The target was a ChlI/MoxR AAA lid domain-containing protein from Verrucomicrobiales.

Target sequence: MKTLIKEVANIRISDELRRYIVALSNATRSIEEVQLSASPRASLSLMKLSQALSLFEGRDFVTPETIQQVAPDVIAHRLVISPEAKFNGLTGRTIVETILEETPVPV

Starting minibinder sequence: TVKEKLRKIVKKGIREFAKLLAELDDDDDDGDDKDDETIKRLKKVAKEFREEASEIVKESGDEEFEEIIEEFLAAMDAIIEAFS

The predicted pose of the binder on its target:
Amino acid sequence: MKTLIKEVANIRISDELRRYIVALSNATRSIEEVQLSASPRASLSLMKLSQALSLFEGRDFVTPETIQQVAPDVIAHRLVISPEAKFNGLTGRTIVETILEETPVPV
Amino acid sequence: TVKEKLRKIVKKGIREFAKLLAELDDDDDDGDDKDDETIKRLKKVAKEFREEASEIVKESGDEEFEEIIEEFLAAMDAIIEAFS
Repeated sequence: MKTLIKEVANIRISDELRRYIVALSNATRSIEEVQLSASPRASLSLMKLSQALSLFEGRDFVTPETIQQVAPDVIAHRLVISPEAKFNGLTGRTIVETILEETPVPV
Repeated sequence: TVKEKLRKIVKKGIREFAKLLAELDDDDDDGDDKDDETIKRLKKVAKEFREEASEIVKESGDEEFEEIIEEFLAAMDAIIEAFS
């Protein structure tokens, strides 16, 4: 007998995409405007929420595009941004968008 | 369209989940009362999503979206279990 919980466990995510997720989280450590970077649990949240979105889209696998759609929502909430950056109009989301532009996407 | 409406509330639910999961990262070693309240809020978000999604699907009458919504809800429940 199959259960609905099993459906999420069947959503595939490659080793390359798992490393990409970690790279996105780690990129917050090199951002001067970020006072507190994303923790390793951000990677777990990004992985699981990407799997959930893939399920809604009718796929049994995660793509780089899926990760890029979810990452702003996951990572931005975990960043502590300097007061000067906030005054200049930077947000967690704009910082994540920059990280997405600068982080190599696995082929 | 029905799919477009569902996509909006799915993304809203993902955003709310992401926010609450970040709050679990700030918890103490105990992980007692504060984590319990955050878990209750996660369950409430999932419940509200079900209610909103059910109304949209009922208006459409499309059973295909009904199954997709149940699968997404199961994913939300699995996330809650993994972090609880």

All structures and binding outcomes here are computational predictions, and none came from an assay.

## Round 1

K11M/A74L was predicted to stabilize the complex greatly and became the parent. On binder helix 1, Lys11 had only grazed target Gln69, whereas Met11 packed against target Leu53. A flexible, uncharged side chain plausibly suited that leucine better. On helix 3, Ala74 had touched target Leu4, but Leu74 made no lasting contact. Elsewhere, binder Lys3 reached target Phe56, binder Arg7 hydrogen-bonded to target Gln69, and binder Phe83 met target Ser45. Methionine offered the more direct explanation, although neither substitution was tested alone.

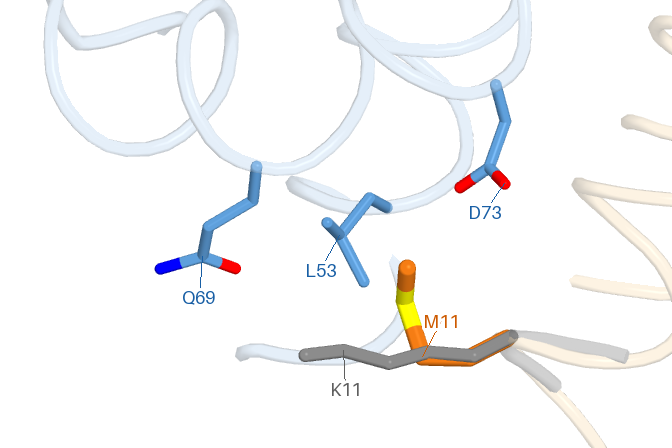
K11M near target Leu53, Gln69 and Asp73, with the old side chain gray, the new one orange and target residues blue. Here and below, any dashes link polar atoms that lie close in one sampled model; the text follows the consensus of the predictions, so the two can differ.

## Round 2

What M11F/R15Y/A18H produced was much weaker predicted binding, so the parent stayed. In the parent's helix 1, Met11 lay against target Leu53, Arg15 against target Asp73, and Ala18 against target Asp73 and Val74. The variant could not be placed reliably on the target. Three rigid rings along one helical face may have crowded the interface, especially where a small alanine had been.

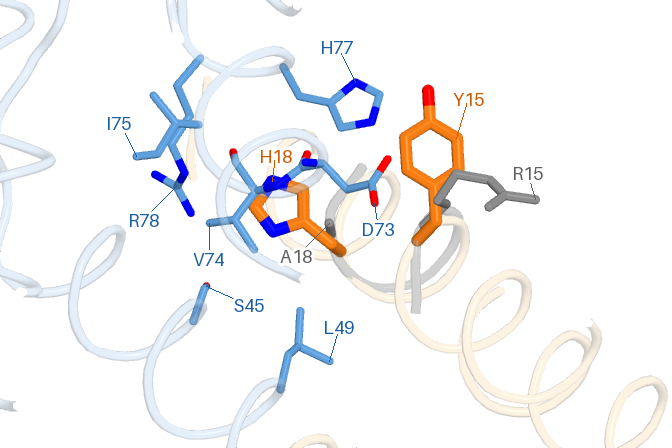
A18H and R15Y laid onto the parent's pose, near target Asp73, Val74 and His77.

## Round 3

I68N/F72L was classed as strongly affinity-reducing in the prediction and was dropped. On binder helix 3, Ile68 had packed against target Phe56; Asn68 kept that contact and hydrogen-bonded to its backbone. Leu72 retained Phe72's contact with target Ala52 and also reached Phe56. However, binder Lys3 and Arg7 lost their packing on Phe56, and binder Arg15 came near the like-charged target Arg93. The hydrogen bond may have been a poor trade for hydrophobic cover around the ring.

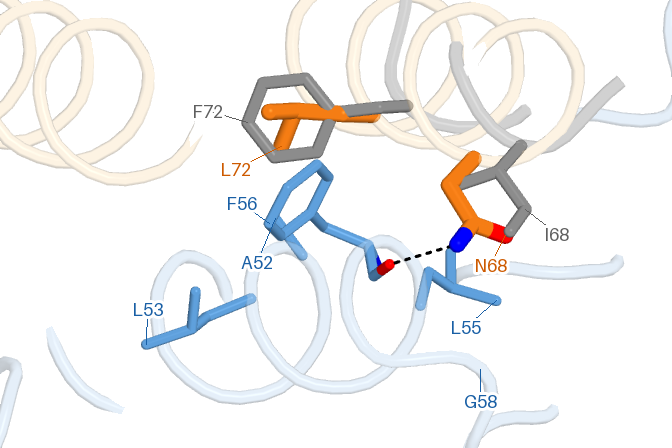
I68N and F72L beside target Ala52, Leu55 and Phe56.

## Round 4

The modelled outcome of L24F/D25E/F83L was a far less stable complex, and the parent was kept. Binder Asp25, on helix 1, had formed salt bridges with target Arg41 and Arg78, while neighbouring Leu24 only brushed Arg41. Binder Phe83, on helix 3, had rested on target Leu44 and Ser45. No dependable pose emerged for the variant. Glutamate preserved the charge but added length, which might have misaligned the salt bridges; the bulkier Phe24 or smaller Leu83 could equally have been responsible.

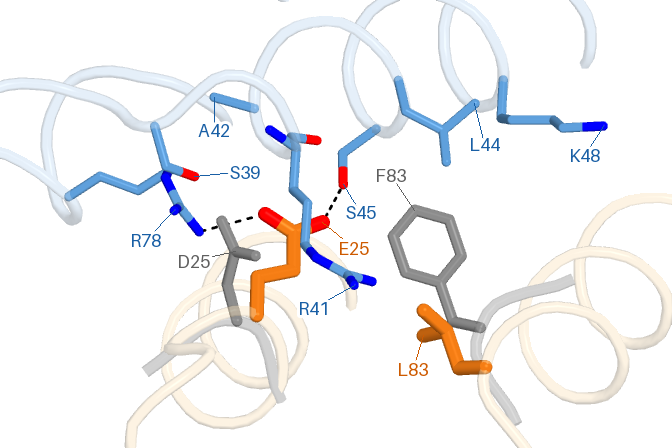
D25E and F83L with target Arg41, Leu44, Ser45 and Arg78.

## Round 5

V10N/E67Y gave much weaker predicted binding and was not carried forward. Val10 on binder helix 1 had packed against target Phe56, while Glu67 on helix 3 had no consistent partner. The variant's placement was uncertain. Setting a polar amide against the aromatic ring was a plausible cost, though a contribution from Tyr67 could not be excluded.

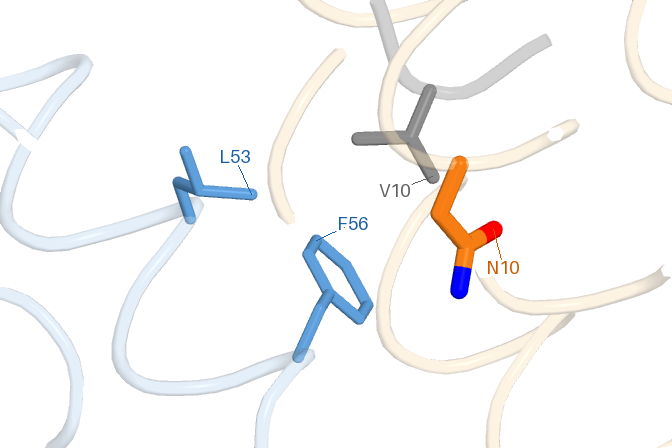
V10N next to target Leu53 and Phe56.

## Round 6

The prediction marked F17M/A22T/F83E as sharply affinity-reducing, leaving the parent in place. On binder helix 1, Met17 lost the contact Phe17 had made with target Leu49, while Thr22 kept Ala22's packing on target Arg78 and added a hydrogen bond to it. On helix 3, Glu83 exchanged Phe83's packing on target Leu44 and Ser45 for a salt bridge with target Arg41. The new polar interactions apparently did not repay the loss of aromatic packing against the target's leucines.

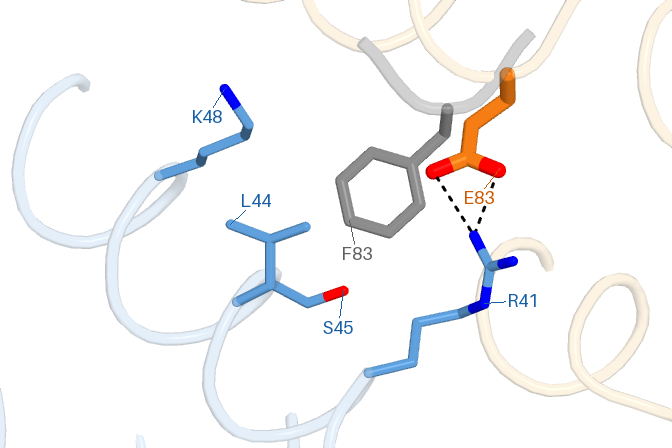
F83E among target Arg41, Leu44, Ser45 and Lys48.

## Round 7

A18I/E67D was predicted to destabilize the complex severely and was set aside. Binder Ala18 had sat against target Asp73 and Val74, and binder Glu67 had made no stable contact. The variant yielded no trustworthy pose. Together with the histidine in round 2, this suggested that position 18 had little room for a larger side chain, though both attempts included other substitutions.

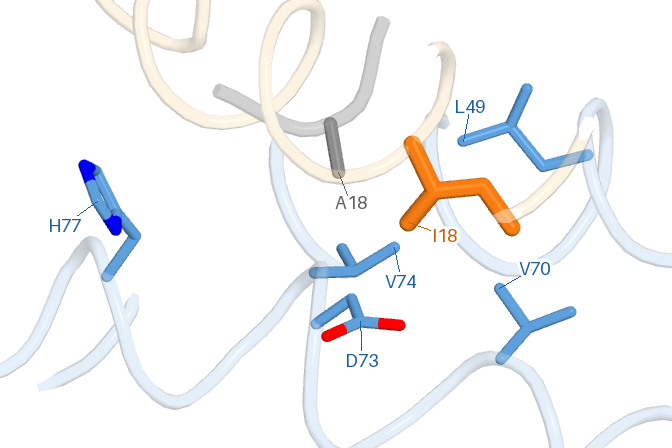
A18I facing target Val70, Asp73, Val74 and His77.

## Round 8

What came of D25Y/I79E/F83E was far weaker computed binding, and the parent remained. The variant, which had no reliable pose, lacked the binder carboxylate that had paired with target Arg41 and Arg78. It also put charges on helix 3 where Ile79 had packed against target Lys48, and Phe83 against target Leu44 and Ser45. Glutamate near a lysine can look attractive, but much of lysine's side chain is hydrocarbon, which isoleucine probably suited better.

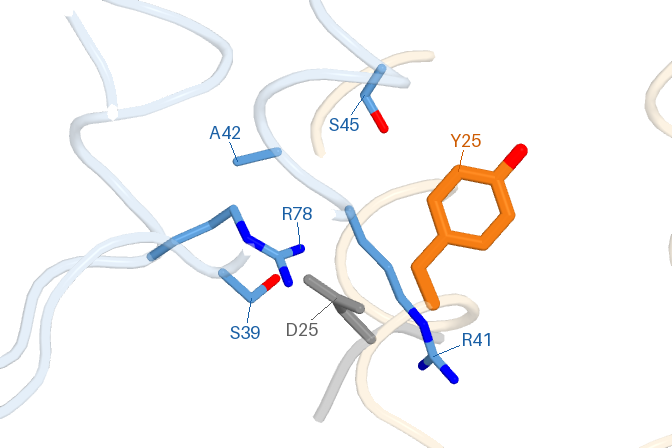
D25Y with target Ser39, Arg41 and Arg78.

## Round 9

R7F/K19L/A22L was rated strongly affinity-reducing in the model and was discarded. Arg7 on binder helix 1 had packed on target Phe56, formed a salt bridge with target Glu57 and hydrogen-bonded to target Gln69. Phe7 kept only the packing, and binder Lys3 slipped away from Phe56. Leu19 and Leu22 preserved their predecessors' contacts with target His77 and Arg78, respectively. Losing arginine's polar interactions was therefore the likeliest cost.

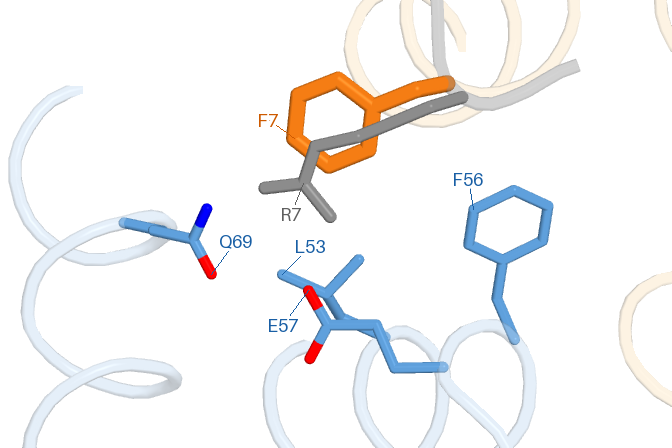
R7F near target Phe56, Glu57 and Gln69.

## Round 10

The predicted outcome of V10W/E71V/A75L was a much less stable complex, so the parent stood. Binder Trp10 packed on target Phe56, as valine had, and hydrogen-bonded to the backbone of target Ala52. On helix 3, Glu71 had only skimmed target Lys6 and Leu55, whereas Val71 packed on target Leu4, Val8 and Leu55. Leu75 added target Ala52 to Ala75's contact with Val8. These gains did not explain the result. Binder Phe17 did lose target Leu49, hinting that the added bulk disturbed the fit.

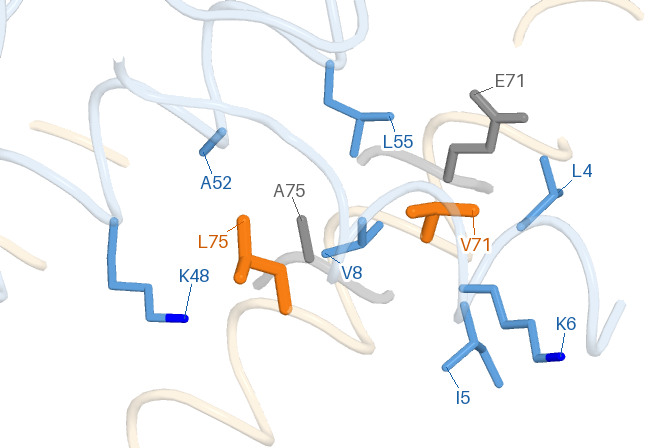
E71V and A75L with target Leu4, Val8, Ala52 and Leu55.

## Round 11

K19I/D28E/L73A produced tighter predicted binding and became the new parent. On binder helix 1, Ile19 packed against target His77, as Lys19 had. Neither loop position 28 nor position 73 on helix 3 held a steady target contact, before or after. Binder Ala18 gained a backbone hydrogen bond to His77 but lost target Asp73, binder Phe83 lost target Ser45, and binder Arg15 approached the like-charged target Arg93.

Removing a positive charge near His77 and target Arg78 may have helped. However, the leucine variant in round 9 had also removed it and fared badly, and these mixed contact changes did not single out any substitution.

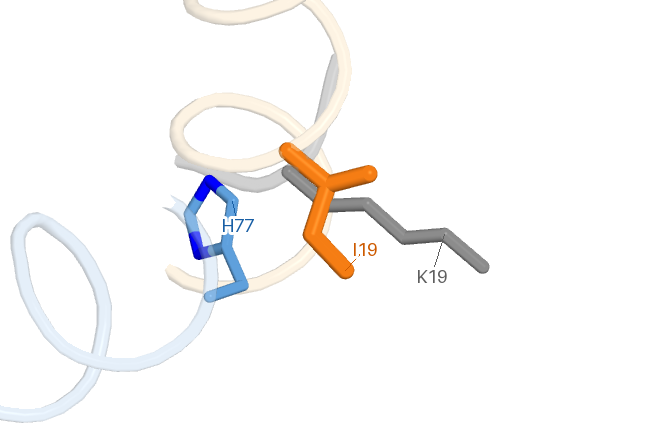
K19I beside target His77.

## Round 12

The computed classification of R7F/V10A/F72L was strongly affinity-reducing, and the new parent was retained. Binder Phe7 could not reproduce arginine's interactions with target Glu57 and Gln69. Ala10 offered less surface than the valine that had met target Phe56, and Leu72 replaced the binder ring that had rested on target Ala52. The variant had no convincing pose, perhaps because both binder helices lost their hold on the same target helix.

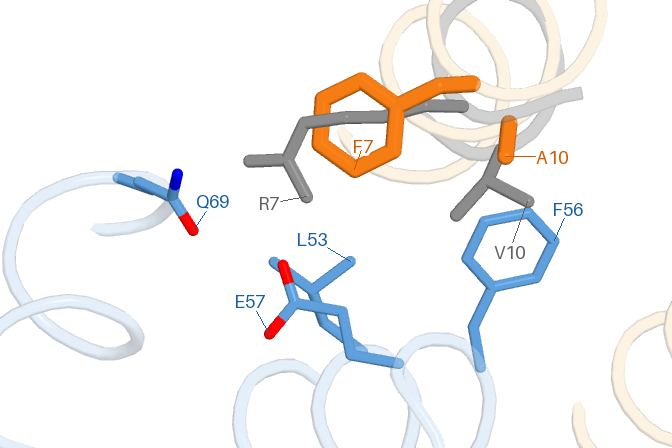
R7F and V10A around target Leu53, Phe56, Glu57 and Gln69.

## Round 13

A22F/T38V/E71N was predicted to destabilize the complex and was not kept. In this parent, binder Glu71 packed on target Ile5, Lys6 and Leu55 and hydrogen-bonded to the Lys6 backbone. The shorter Asn71 barely reached Lys6 and Leu55. Binder Phe22 added target His77 to alanine's contact with target Arg78, while position 38 on helix 2 stayed without a steady partner. Reduced reach toward the target's N-terminal loop was a plausible cause.

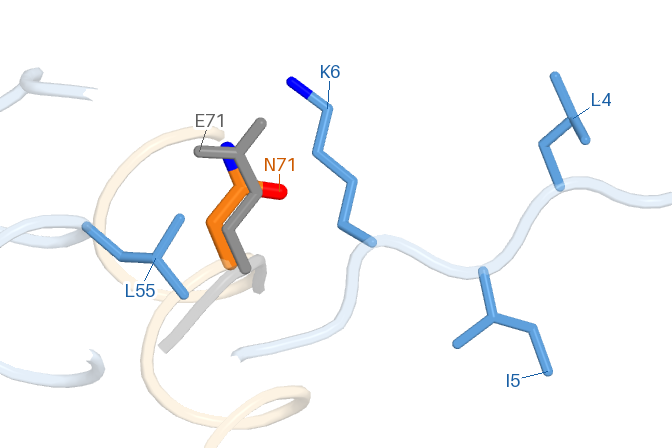
E71N near target Ile5, Lys6 and Leu55.

## Round 14

What I68Q/F72L gave was weaker predicted binding, so the parent was unchanged. Binder Gln68 hydrogen-bonded to the backbone of target Phe56 but gave up isoleucine's packing there. Binder Leu72 again touched Phe56 as well as target Ala52. Binder Arg15 moved away from target Arg93, but binder Glu71 lost its packing on target Lys6, and binder Ala75 on target Val8. As in round 3, an amide at 68 paired with leucine at 72 seemed to fit less well than the original hydrophobic pair.

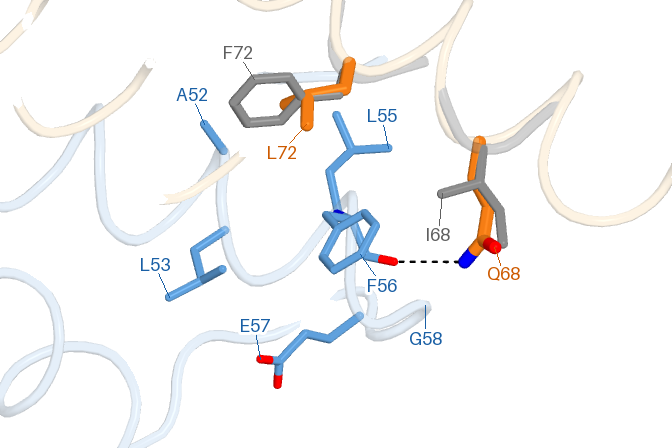
F72L and I68Q beside target Ala52, Leu55 and Phe56.

## Round 15

I19D/I79E was labelled heavily affinity-reducing in the prediction and was dropped. The binder's isoleucines had packed against target His77 and Lys48, respectively, and with both replaced by acids the model found no secure placement. Carboxylates are costly to strip of water, so nearby basic residues may not have compensated for the lost packing. This echoed round 8, which also carried Glu79.

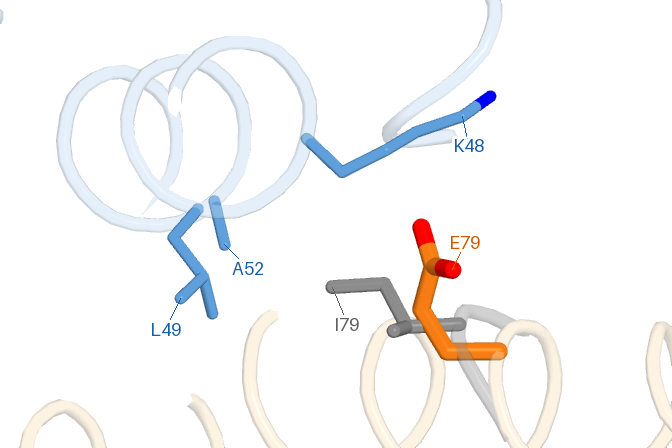
I79E laid onto the parent's pose, with target Lys48, Leu49 and Ala52.

## Round 16

The expected outcome of D25L/E67V was a greatly destabilized complex, and the parent stayed. Binder Asp25 had formed salt bridges with target Arg41 and Arg78, which leucine could not do, while binder Glu67 had only grazed target Leu4. The variant's pose was unresolved, as it had been with glutamate or tyrosine at 25. That suggested a need for both aspartate's charge and its short reach, although every Glu67 variant had also lacked a reliable pose.

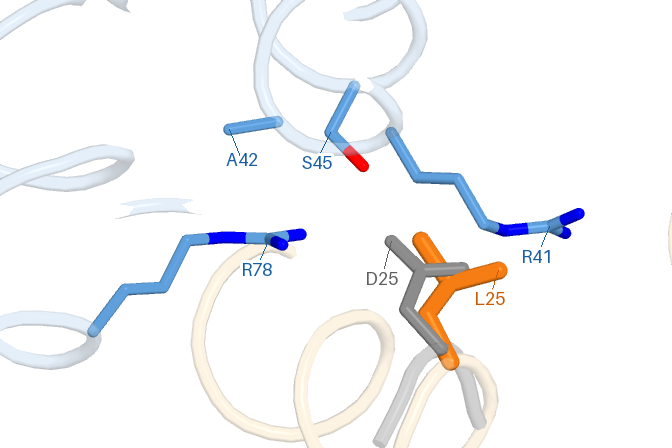
D25L laid onto the parent's pose, near target Arg41 and Arg78.

## Round 17

R7L/V10M/E71Q resulted in much weaker modelled binding and was not adopted. Binder Leu7 and Met10 both still packed on target Phe56, but Arg7's salt bridge to target Glu57 and hydrogen bond to target Gln69 were gone. Binder Gln71 traded glutamate's contacts with target Ile5 and Lys6 for packing on target Leu4 and Val8 and a hydrogen bond to target Glu7, while keeping target Leu55. Binder Met11 and Ile14 both left target Leu53. New contacts with target Arg41 and Leu49 apparently did not offset these losses.

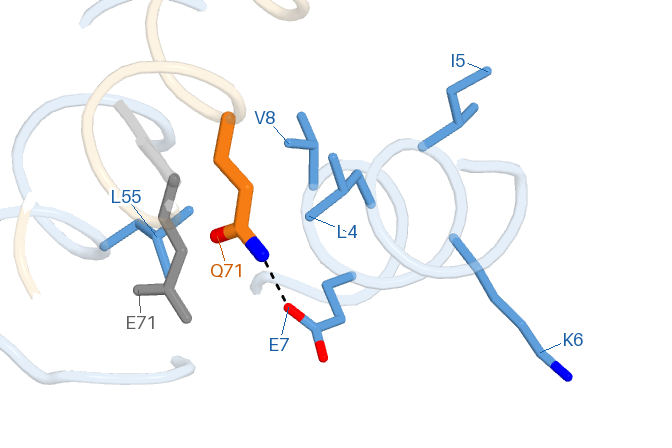
E71Q with target Leu4, Lys6, Glu7, Val8 and Leu55.

## The final design

The best design was the round 11 parent, carrying K11M/K19I/D28E/L73A/A74L. It was predicted to bind far better than the starting design, with a confidently modelled interface.

Final sequence: TVKEKLRKIVMKGIREFAILLAELDDDEDDGDDKDDETIKRLKKVAKEFREEASEIVKESGDEEFEEIIEEFALAMDAIIEAFS

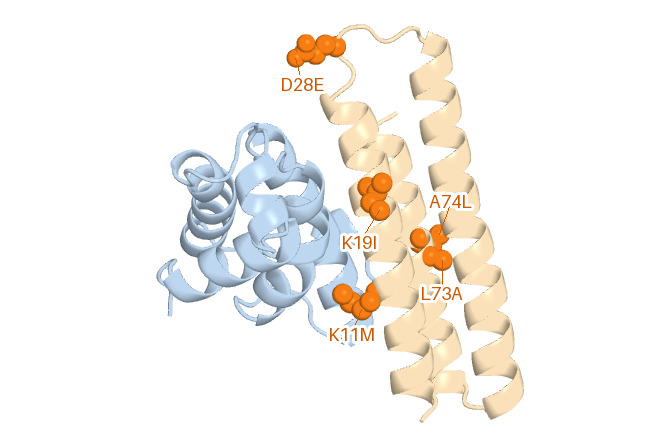
The final complex, with the target pale blue, the binder pale orange and side chains that differ from the start as orange spheres.

## What the predictions favored

The predictions favored a close hydrophobic fit along the target helix bearing Leu49, Ala52, Leu53 and Phe56. Binder Leu6, Val10 and Ile68 covered Phe56, Met11 and Ile14 met Leu53, Ile14 and Phe17 met Leu49, and Phe72 rested on Ala52. Binder Ile79 and Phe83 extended this surface to target Lys48 and Leu44. Against target Val74 and His77, the favored pairing was a small residue at binder position 18 and isoleucine at 19.

The preferred polar anchors were binder Arg7 for target Glu57 and Gln69, binder Asp25 for target Arg41 and Arg78, and binder Glu71 for the backbone of target Lys6. Since substitutions always came in groups, each preference remained an inference. The predictions argued against removing those anchors, adding bulk at binder positions 18 and 22, resizing Val10, or placing amides and acids at the hydrophobic positions, even where they offered a new hydrogen bond or salt bridge.